Design review of an antibody Fv against bacterial methylmalonyl-CoA epimerase

The target is bacterial methylmalonyl-CoA epimerase: MMELKKIDHIGIAVSDLDSAKRFYTSALGLKVEREETLQGMRIAFIPVGGVNLELIQSDTEEGVIAKFIAKRGEGVHHIAYEVADVSAALDELKAQGVKLVDEVPRAGAHGTEVAFVHPKSSYGVLSELVGRKQGG

The starting Fv is: VH: EVQLVESGGGLVQPGGSLRLSCAASGFTLTFDDMHWVRQAPGKGLEWLGEILTELDYKDYADSVKGRFTISADTSKNTAYLQMNSLRAEDTAVYYCARDNDGTPSISLDYWGQGTLVTVSS VL: DIQMTQSPSSLSASVGDRVTITCRASQDIKDKLAWYQQKPGKAPKLLIYSASTLASGVPSRFSGSGSGTDFTLTISSLQPEDFATYYCQQGFSNTPTFGQGTKVEIK

Here is the predicted structure of the unmutated complex.
């Protein structure tokens, strides 16, 4: 059985990143650690107790975040779990009949490996596996 | 109530192309896996592929991969099956169906009534 | 692909009979099996999913059992509207596959 270490992050789809950040900073008293632009998305990273909240705004109307918002509105887009080895985790899930969006790992932010689990198997929640490089 | 209506079937020559439509009502197809299944006259059922528009996810059976393309127009709540390079063995009734979201396994809880495609010289 | 084999390919039965249809998978598919009913000229109708769970609106005379590789659909007391062809389908792999069908005919 694969080892899930923790929830790595929660991706939150937002229409206006600056406005969404104000709720988390001003109302909740949290801090934005950094912001990045990746593949047409602006992402604000807000760490909370070892889990990042990732507020994601699409800069285009054509990506998965934009499609999510167009049909569901703003809200939680996915939950990501840290695993020691994404490829090994995928192999275990395949053997159990879990449906996968990504059958092999792909590159994620900051040198991570990622893969998405199809929500069919996870009761409608888009789930992500994240493999982080250990510091050595 | 959930309804699926296929259309666009007809007679086509080998090597030809045809686009089938699957109009959904009673639910928003963007968030449900939509499948295509065919049945040759007097034969059993064959899964062809699926789409989940929310994730830009598509998958195809080996028998049609490279020739058939599944797509959707979410503004029309309609899925499509583009069939190219048609062969006589593609003659079948074509169904679209919705994945049963009450279980982690693939099962198809709502089906259209089907549309007939005949590939003949 | 996972091969699904149904038995028998056809059977004749009378109203009131207990009918049993079996389905065998070429590998372990856990409980990820569905059963469908199809009447001539009509689309298939889901009867059972997850091997034994009745779909909404399906009469209680239908039941499913089994796990792993061997599965059974049972109709406890056949009714006139049950004369149809029945298909099993594995939903374990990304490529669902169907059995070849079992035609249930009036004796």
């Amino acid at each position: 059985m694969m080892e899930l270490k923790k929830i790595d992050h929660i991706g939150i789809a937002v229409s206006d990143l600056d406005s969404a950040k104000r709720f988390y900073t001003s109302a909740l008293g949290l801090k934005v650690e950094r912001e990045e632009t990746l593949q047409g998305m602006r992402i604000a990273f807000i760490p909370v107790g070892g889990v990042n909240l990732e507020l994601i705004q699409s800069d285009t109307e054509e990506g998965v975040i934009a499609k999510f918002i167009a049909k569901r509105g703003e809200g939680v887009h996915h939950i990501a779990y840290e695993v020691a080895d994404v490829s090994a985790a995928l192999d275990e899930l395949k053997a159990q009949g879990v449906k996968l969006v990504d059958e092999v790992p792909r590159a994620g932010a900051h040198g991570t490996e990622v893969a998405f689990v199809h929500p069919k198997s996870s009761y409608g929640v888009l789930s992500e596996l994240v493999g982080r490089k250990q510091g050595g | 109530e959930v309804q699926l209506v296929e259309s666009g079937g007809g007679l086509v020559q080998p090597g030809g192309s045809l686009r089938l439509s699957c109009a959904a009502s009673g639910f928003t197809l963007t968030f449900d896996d939509m499948h295509w299944v065919r049945q040759a006259p007097g034969k059993g059922l064959e899964w062809l592929g699926e789409i989940l528009t929310e994730l830009d996810y598509k998958d195809y059976a080996d028998s049609v991969k490279g020739r058939f393309t599944i797509s959707a127009d979410t503004s029309k709540n309609t899925a499509y099956l583009q069939m190219n390079s048609l062969r006589a063995e593609d003659t079948a009734v074509y169904y679209c169906a919705r994945d049963n979201d009450g279980t982690p396994s693939i099962s198809l809880d709502y089906w259209g009534q089907g549309t007939l495609v005949t590939v003949s010289s | 692909d996972i091969q699904m084999t149904q038995s028998p390919s056809s059977l004749s039965a009378s109203v009131g009979d207990r009918v049993t249809i079996t389905c065998r998978a070429s590998q372990d598919i856990k409980d990820k099996l569905a059963w469908y009913q199809q009447k001539p000229g009509k689309a298939p109708k889901l009867l059972i999913y997850s091997a034994s769970t009745l779909a909404s609106g399906v009469p209680s005379r239908f039941s499913g059992s089994g796990s792993g590789t061997d599965f059974t659909l049972t109709i406890s007391s056949l009714q006139p509207e049950d004369f149809a062809t029945y298909y099993c389908q594995q939903g374990f792999s990304n490529t669902p596959t169907f059995g070849q069908g079992t035609k249930v005919e009036i004796k």

Nothing here comes from experiment: structures and effects on binding alike are computational predictions.

The first variant makes the replacement VH P104H in CDR-H3 (each chain is numbered sequentially), where the proline rests against target Tyr123. With this replacement, the complex is predicted to stay about as strong as before. The histidine keeps the Tyr123 contact and hydrogen-bonds to the backbone of target Lys120, while VH Thr103 gains a hydrogen bond to the same lysine. The added bonds bring no clear benefit, and the starting design remains the template, the design on which variants are built.

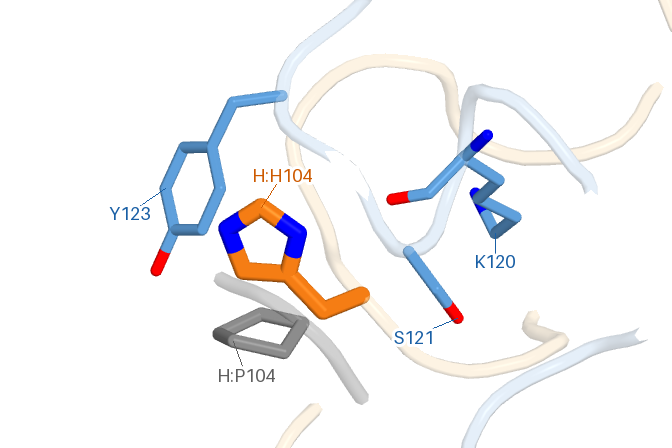
VH P104H beside target Lys120, Ser121 and Tyr123, with the old side chain in gray, the new one in orange and target residues in blue. In every panel, a dashed line is a polar contact in that particular model; some don't hold up in repeat predictions, and the text doesn't count them.

VH T53D changes a CDR-H2 threonine that only grazes target Lys67. What it produces is tighter predicted binding. The aspartate forms a salt bridge with Lys67, so the gain probably comes from putting a negative charge within reach of the lysine while adding little bulk. VH Asp53 joins the template.

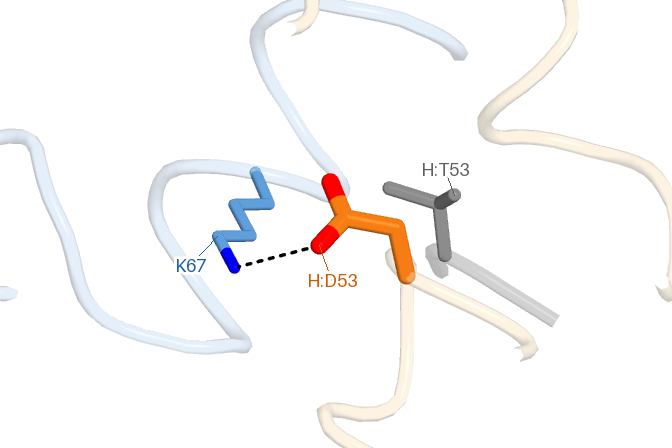
VH T53D with target Lys67.

In the same loop, VH D56Y replaces an aspartate that lies against target Val64 and makes its own salt bridge to Lys67. If the binder acquires this tyrosine, the complex is expected to be far less stable. The variant cannot be placed reliably on the target, so its contacts are unknown. Losing the charge pair and forcing a ring into a space suited to a short side chain are both plausible causes. VH Asp56 stays.

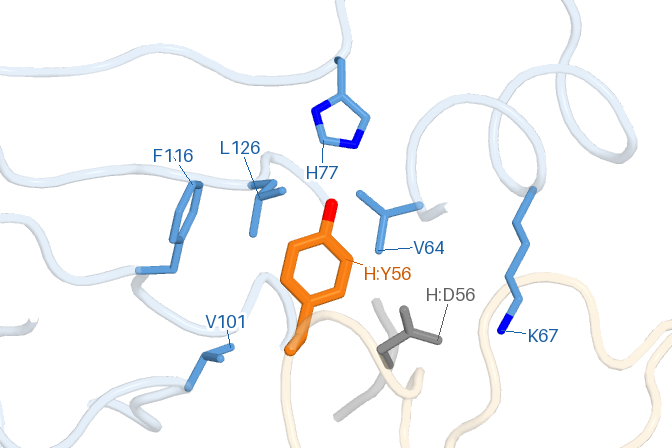
VH D56Y laid onto the template's pose, with nearby target residues including Val64, Lys67 and His77.

VH F31Y adds a hydroxyl to a CDR-H1 ring that leans on target Lys71 and Arg72. With it, the binder's modelled hold on the target is essentially unchanged. The tyrosine makes no consistent target contact and VH Tyr57 loses its contact with target Lys99, while VL Asn94 settles against target Glu103. The contacts do not explain why these losses cost so little. The replacement is not carried forward.

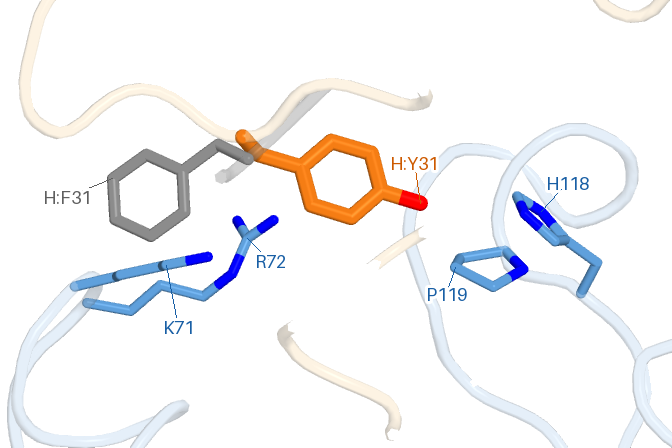
VH F31Y with target Lys71, Arg72, His118 and Pro119.

VH I106M alters a CDR-H3 isoleucine that brushes target Lys99 and Lys120. After this replacement, the computed complex remains about as firm as it was. The methionine just reaches Lys120, VH Ser105 loses its backbone hydrogen bond to that lysine, and VH Asp59 comes close to the like-charged target Glu103. Position 106 seems too peripheral for this exchange to matter much, and the template keeps its isoleucine.

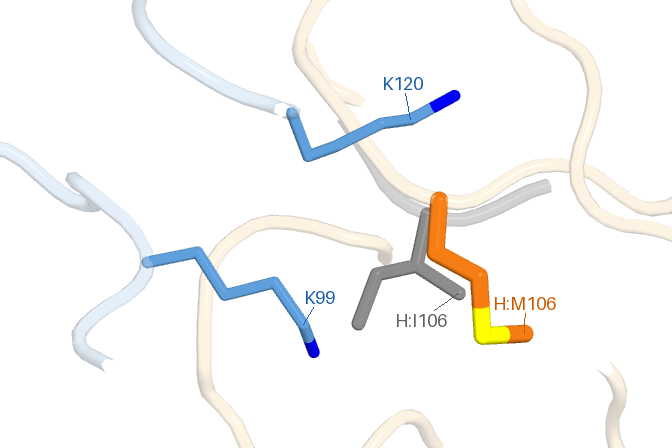
VH I106M with target Lys99 and Lys120.

In CDR-L3, VL N94F replaces an asparagine that hydrogen-bonds to target Glu103 and to the backbone of target Leu100. The predicted result is weaker binding. The phenylalanine spreads across target Lys94, Val98, Lys99, Leu100 and Glu103, but its ring can make neither hydrogen bond. On a patch of charged side chains and accessible backbone, broader contact appears to be a poor substitute for polar pairing. VL Asn94 is retained.

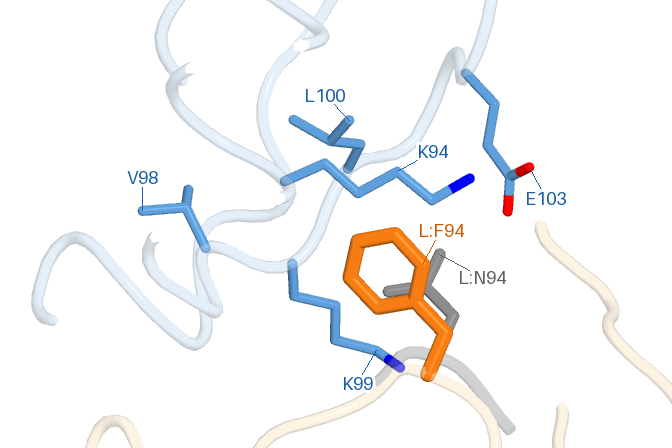
VL N94F with target Lys94, Val98, Lys99, Leu100 and Glu103.

VH D99G removes a CDR-H3 side chain that lies along target Lys120 and forms a salt bridge with it. Assuming the binder takes this glycine, the complex is expected to be less stable. The glycine has no lasting contact with the target, VH Ser105 loses its backbone hydrogen bond to Lys120, and VH Asp59 approaches target Glu103. New contacts from VH Ile106 to target Lys99 and from VL Phe92 to target Ala95 do not compensate. The likely cost is depriving Lys120 of its counter-charge, and VH Asp99 stays.

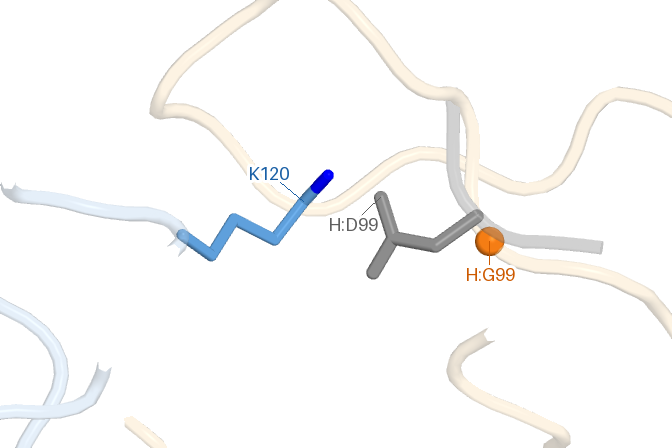
VH D99G with target Lys120.

VH D33E + P104Y changes two loops at once. In the template, Asp33 of CDR-H1 hydrogen-bonds to target His118, and Pro104 of CDR-H3 sits against target Tyr123. With the pair, the binder's predicted hold loosens. VH Glu33 keeps the His118 bond and adds a salt bridge to target Lys99, but VH Tyr104 meets target Ser121 instead of Tyr123, and VH Thr103 loses its backbone hydrogen bond to target Lys120. A disturbed CDR-H3 may outweigh the new charge pair, although the effects of the two replacements cannot be separated. Neither is kept.

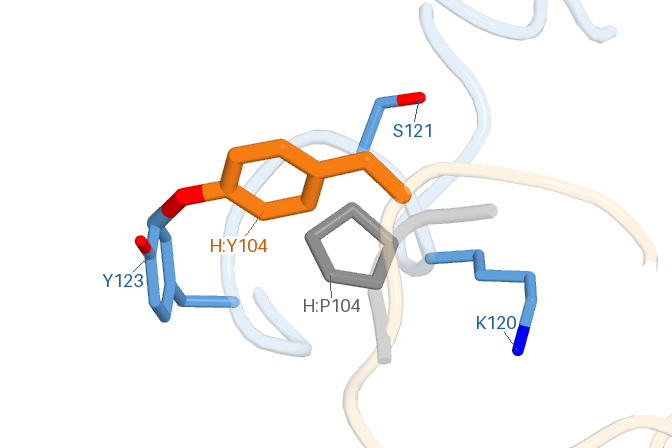
VH P104Y with target Lys120, Ser121 and Tyr123.

VL N94I returns to the asparagine that bonds to target Glu103 and the Leu100 backbone. Owing to this replacement, the complex is predicted to weaken greatly. No trustworthy bound arrangement emerges from which to read contacts. Isoleucine, like phenylalanine, has no side-chain hydrogen-bonding group, which supports a need for polarity here, and its branching near the backbone may further strain the loop. The template is unchanged.

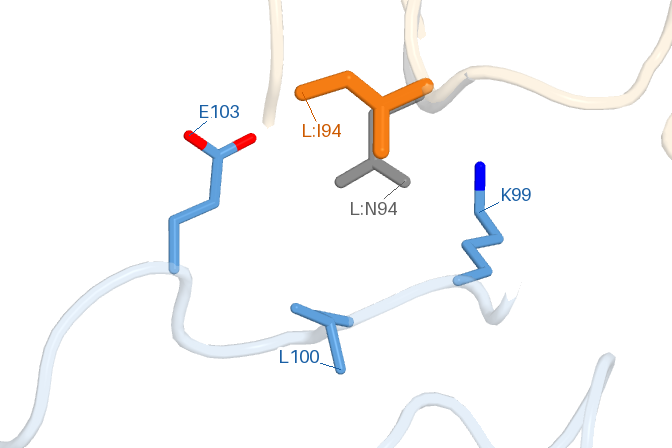
VL N94I with target Lys99, Leu100 and Glu103.

VH D56W puts tryptophan in place of the aspartate that touches target Val64 and pairs with Lys67. What this produces is far weaker computed binding. As with tyrosine, the Fv's position on the target is too uncertain to interpret. Both aromatics remove a charge and add bulk, so either change could be responsible. VH Asp56 again stays.

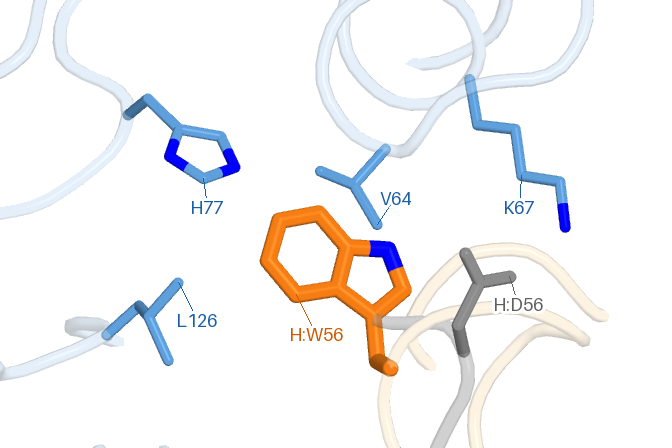
VH D56W laid onto the template's pose, with target Val64, Lys67, His77 and Leu126.

VH I106L moves the branch point of the side chain that skims target Lys99 and Lys120. If the binder acquires it, the complex is expected to be about as stable as before. The leucine makes only glancing contact with Lys120, and VH Phe31 loses its contact with target Arg72. Together with the methionine result, this suggests a position that tolerates hydrophobic residues of similar size. The isoleucine remains.

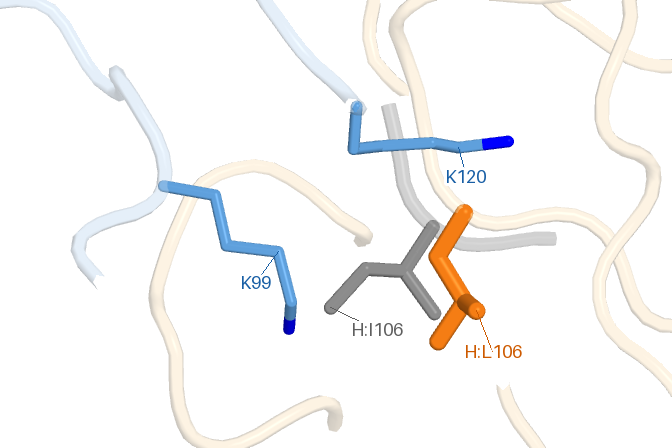
VH I106L with target Lys99 and Lys120.

VL S93G trims a CDR-L3 serine that has no consistent contact with the target. With the glycine, the binder's modelled hold tightens. VL Gly93 forms a main-chain to main-chain hydrogen bond with target Gly97. Nearby, VL Lys30 bonds to the backbone of target Gln96, and VL Asn94 gains both packing and a backbone hydrogen bond with target Lys99. Glycine's small size and conformational freedom probably let the loop lie closer along this stretch of the target. VL Gly93 enters the template.

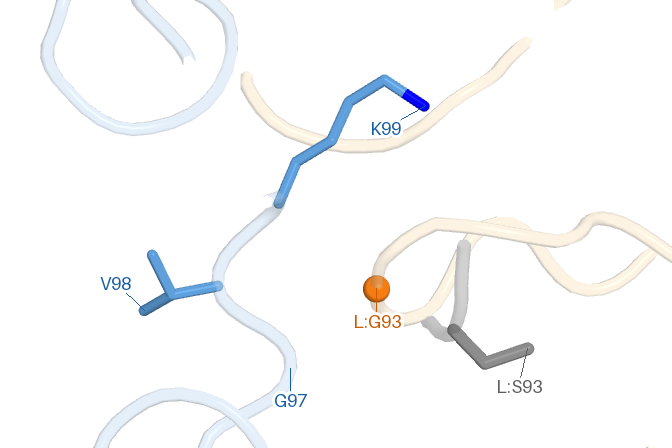
VL S93G with target Gly97, Val98 and Lys99.

VH P104H + VL K32Y revisits the proline on target Tyr123 and also changes a CDR-L1 lysine that makes no regular target contact. Owing to the pair, the complex is predicted to strengthen. VH His104 rests on Tyr123 and hydrogen-bonds both to it and to the backbone of target Lys120. VL Tyr32 only grazes target Gly97, and VL Asn94 loses its backbone bond to target Lys99. The histidine alone was neutral on an earlier template, so the gain could reflect its new bond, the removal of a positive charge near a lysine-rich surface, or both. Both replacements are carried forward.

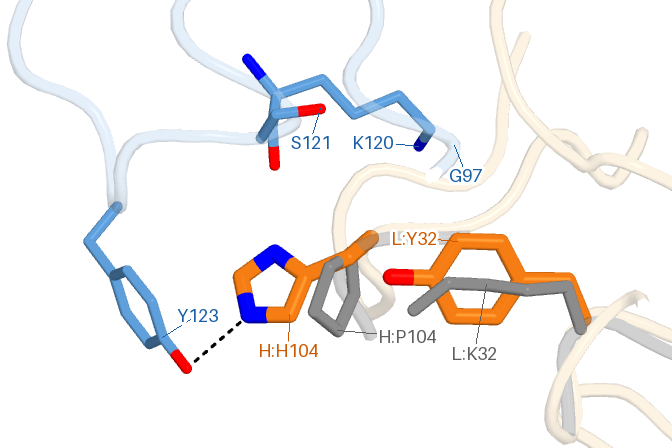
VH P104H + VL K32Y with target Gly97, Lys120, Ser121 and Tyr123.

VH F31Y + L52Y + L55I spans CDR-H1 and CDR-H2. In the current template, VH Phe31 contacts target Ala70 and Lys71 and makes a backbone hydrogen bond to the latter, VH Leu52 lies against target His118, and VH Leu55 touches target Pro119 and Leu126. What the three produce together is tighter predicted binding. VH Tyr31 stays on Lys71 and hydrogen-bonds to the backbone of target Lys67, Tyr52 keeps the His118 contact, and Ile55 touches only Pro119. VH Glu54 loses a salt bridge to target Lys71, and VL Asn94 its hydrogen bond to target Glu103. A better fit around His118 and the new bond to Lys67 may outweigh these losses, but no single replacement can be credited, and F31Y alone was neutral earlier. All three join the template.

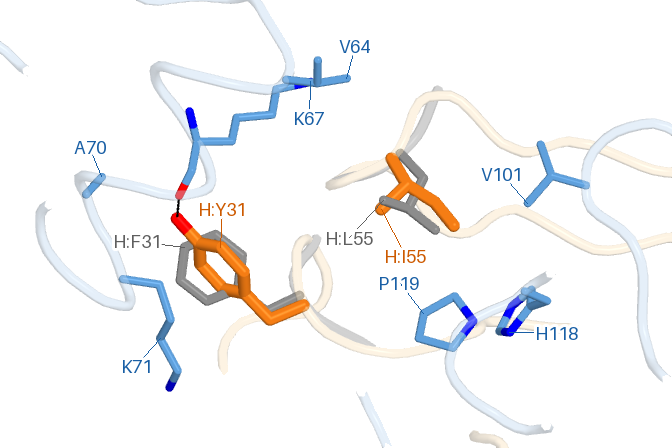
VH F31Y + L55I among target residues including Lys67, Ala70, Lys71, His118 and Pro119.

VH T103S takes a methyl group from a CDR-H3 residue whose backbone hydrogen-bonds to target Lys120. Assuming the binder acquires it, the complex is expected to be about as stable as before. The serine keeps that bond, as suits a main-chain interaction. VH His104 loses its hydrogen bond to target Tyr123 and VH Ser105 its backbone bond to Lys120, which suggests that neither is essential. The template keeps its threonine.

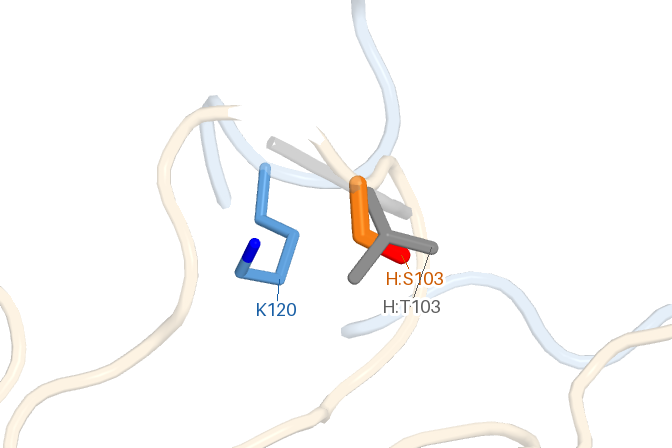
VH T103S with target Lys120.

The best design overall carries VH F31Y + L52Y + T53D + L55I + P104H and VL K32Y + S93G, and is predicted to bind far better than the starting Fv. Its sequence is: VH: EVQLVESGGGLVQPGGSLRLSCAASGFTLTYDDMHWVRQAPGKGLEWLGEIYDEIDYKDYADSVKGRFTISADTSKNTAYLQMNSLRAEDTAVYYCARDNDGTHSISLDYWGQGTLVTVSS VL: DIQMTQSPSSLSASVGDRVTITCRASQDIKDYLAWYQQKPGKAPKLLIYSASTLASGVPSRFSGSGSGTDFTLTISSLQPEDFATYYCQQGFGNTPTFGQGTKVEIK

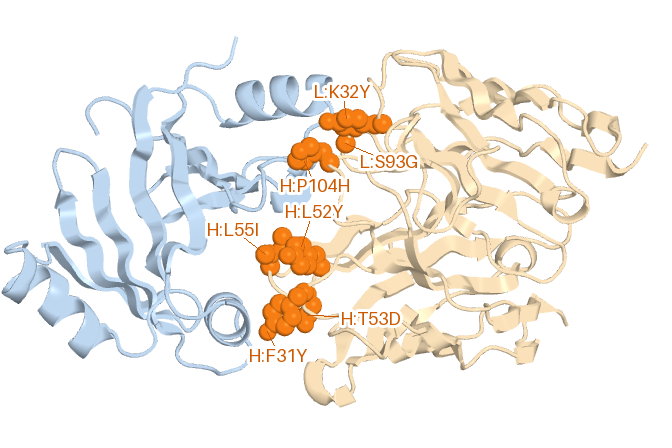
The whole final complex, with the target in pale blue, the binder in pale orange and the side chains that differ from the start as orange spheres.

Against this target, the predictions favor acidic side chains facing its basic residues: VH Asp53 for target Lys67 and VH Asp99 for Lys120. VH Glu50 and Glu54 likewise pair with target Lys99 and Arg72, though no variant tests them. Aspartate is also strongly favored over large aromatics at VH 56, even though its only contact in the final model is target Val64.

Around these charges, the favored design sets VH Tyr52, Ile55 and Tyr57 over target His118 and Pro119, VH Tyr31 on Lys71 and VH His104 on Tyr123, while the CDR-H3 backbone holds Lys120. The replacements in this group, like VL Tyr32, show a predicted benefit only as parts of combinations. In CDR-L3, the predictions favor glycine at VL 93 and asparagine at VL 94, which bond to the target backbone at Gly97 and Leu100. Conservative changes at VH 103 and 106 make little computed difference. The changes to avoid, on these predictions, are bulky rings at VH 56, hydrophobic residues at VL 94, loss of the acid at VH 99 and the pair VH D33E + P104Y.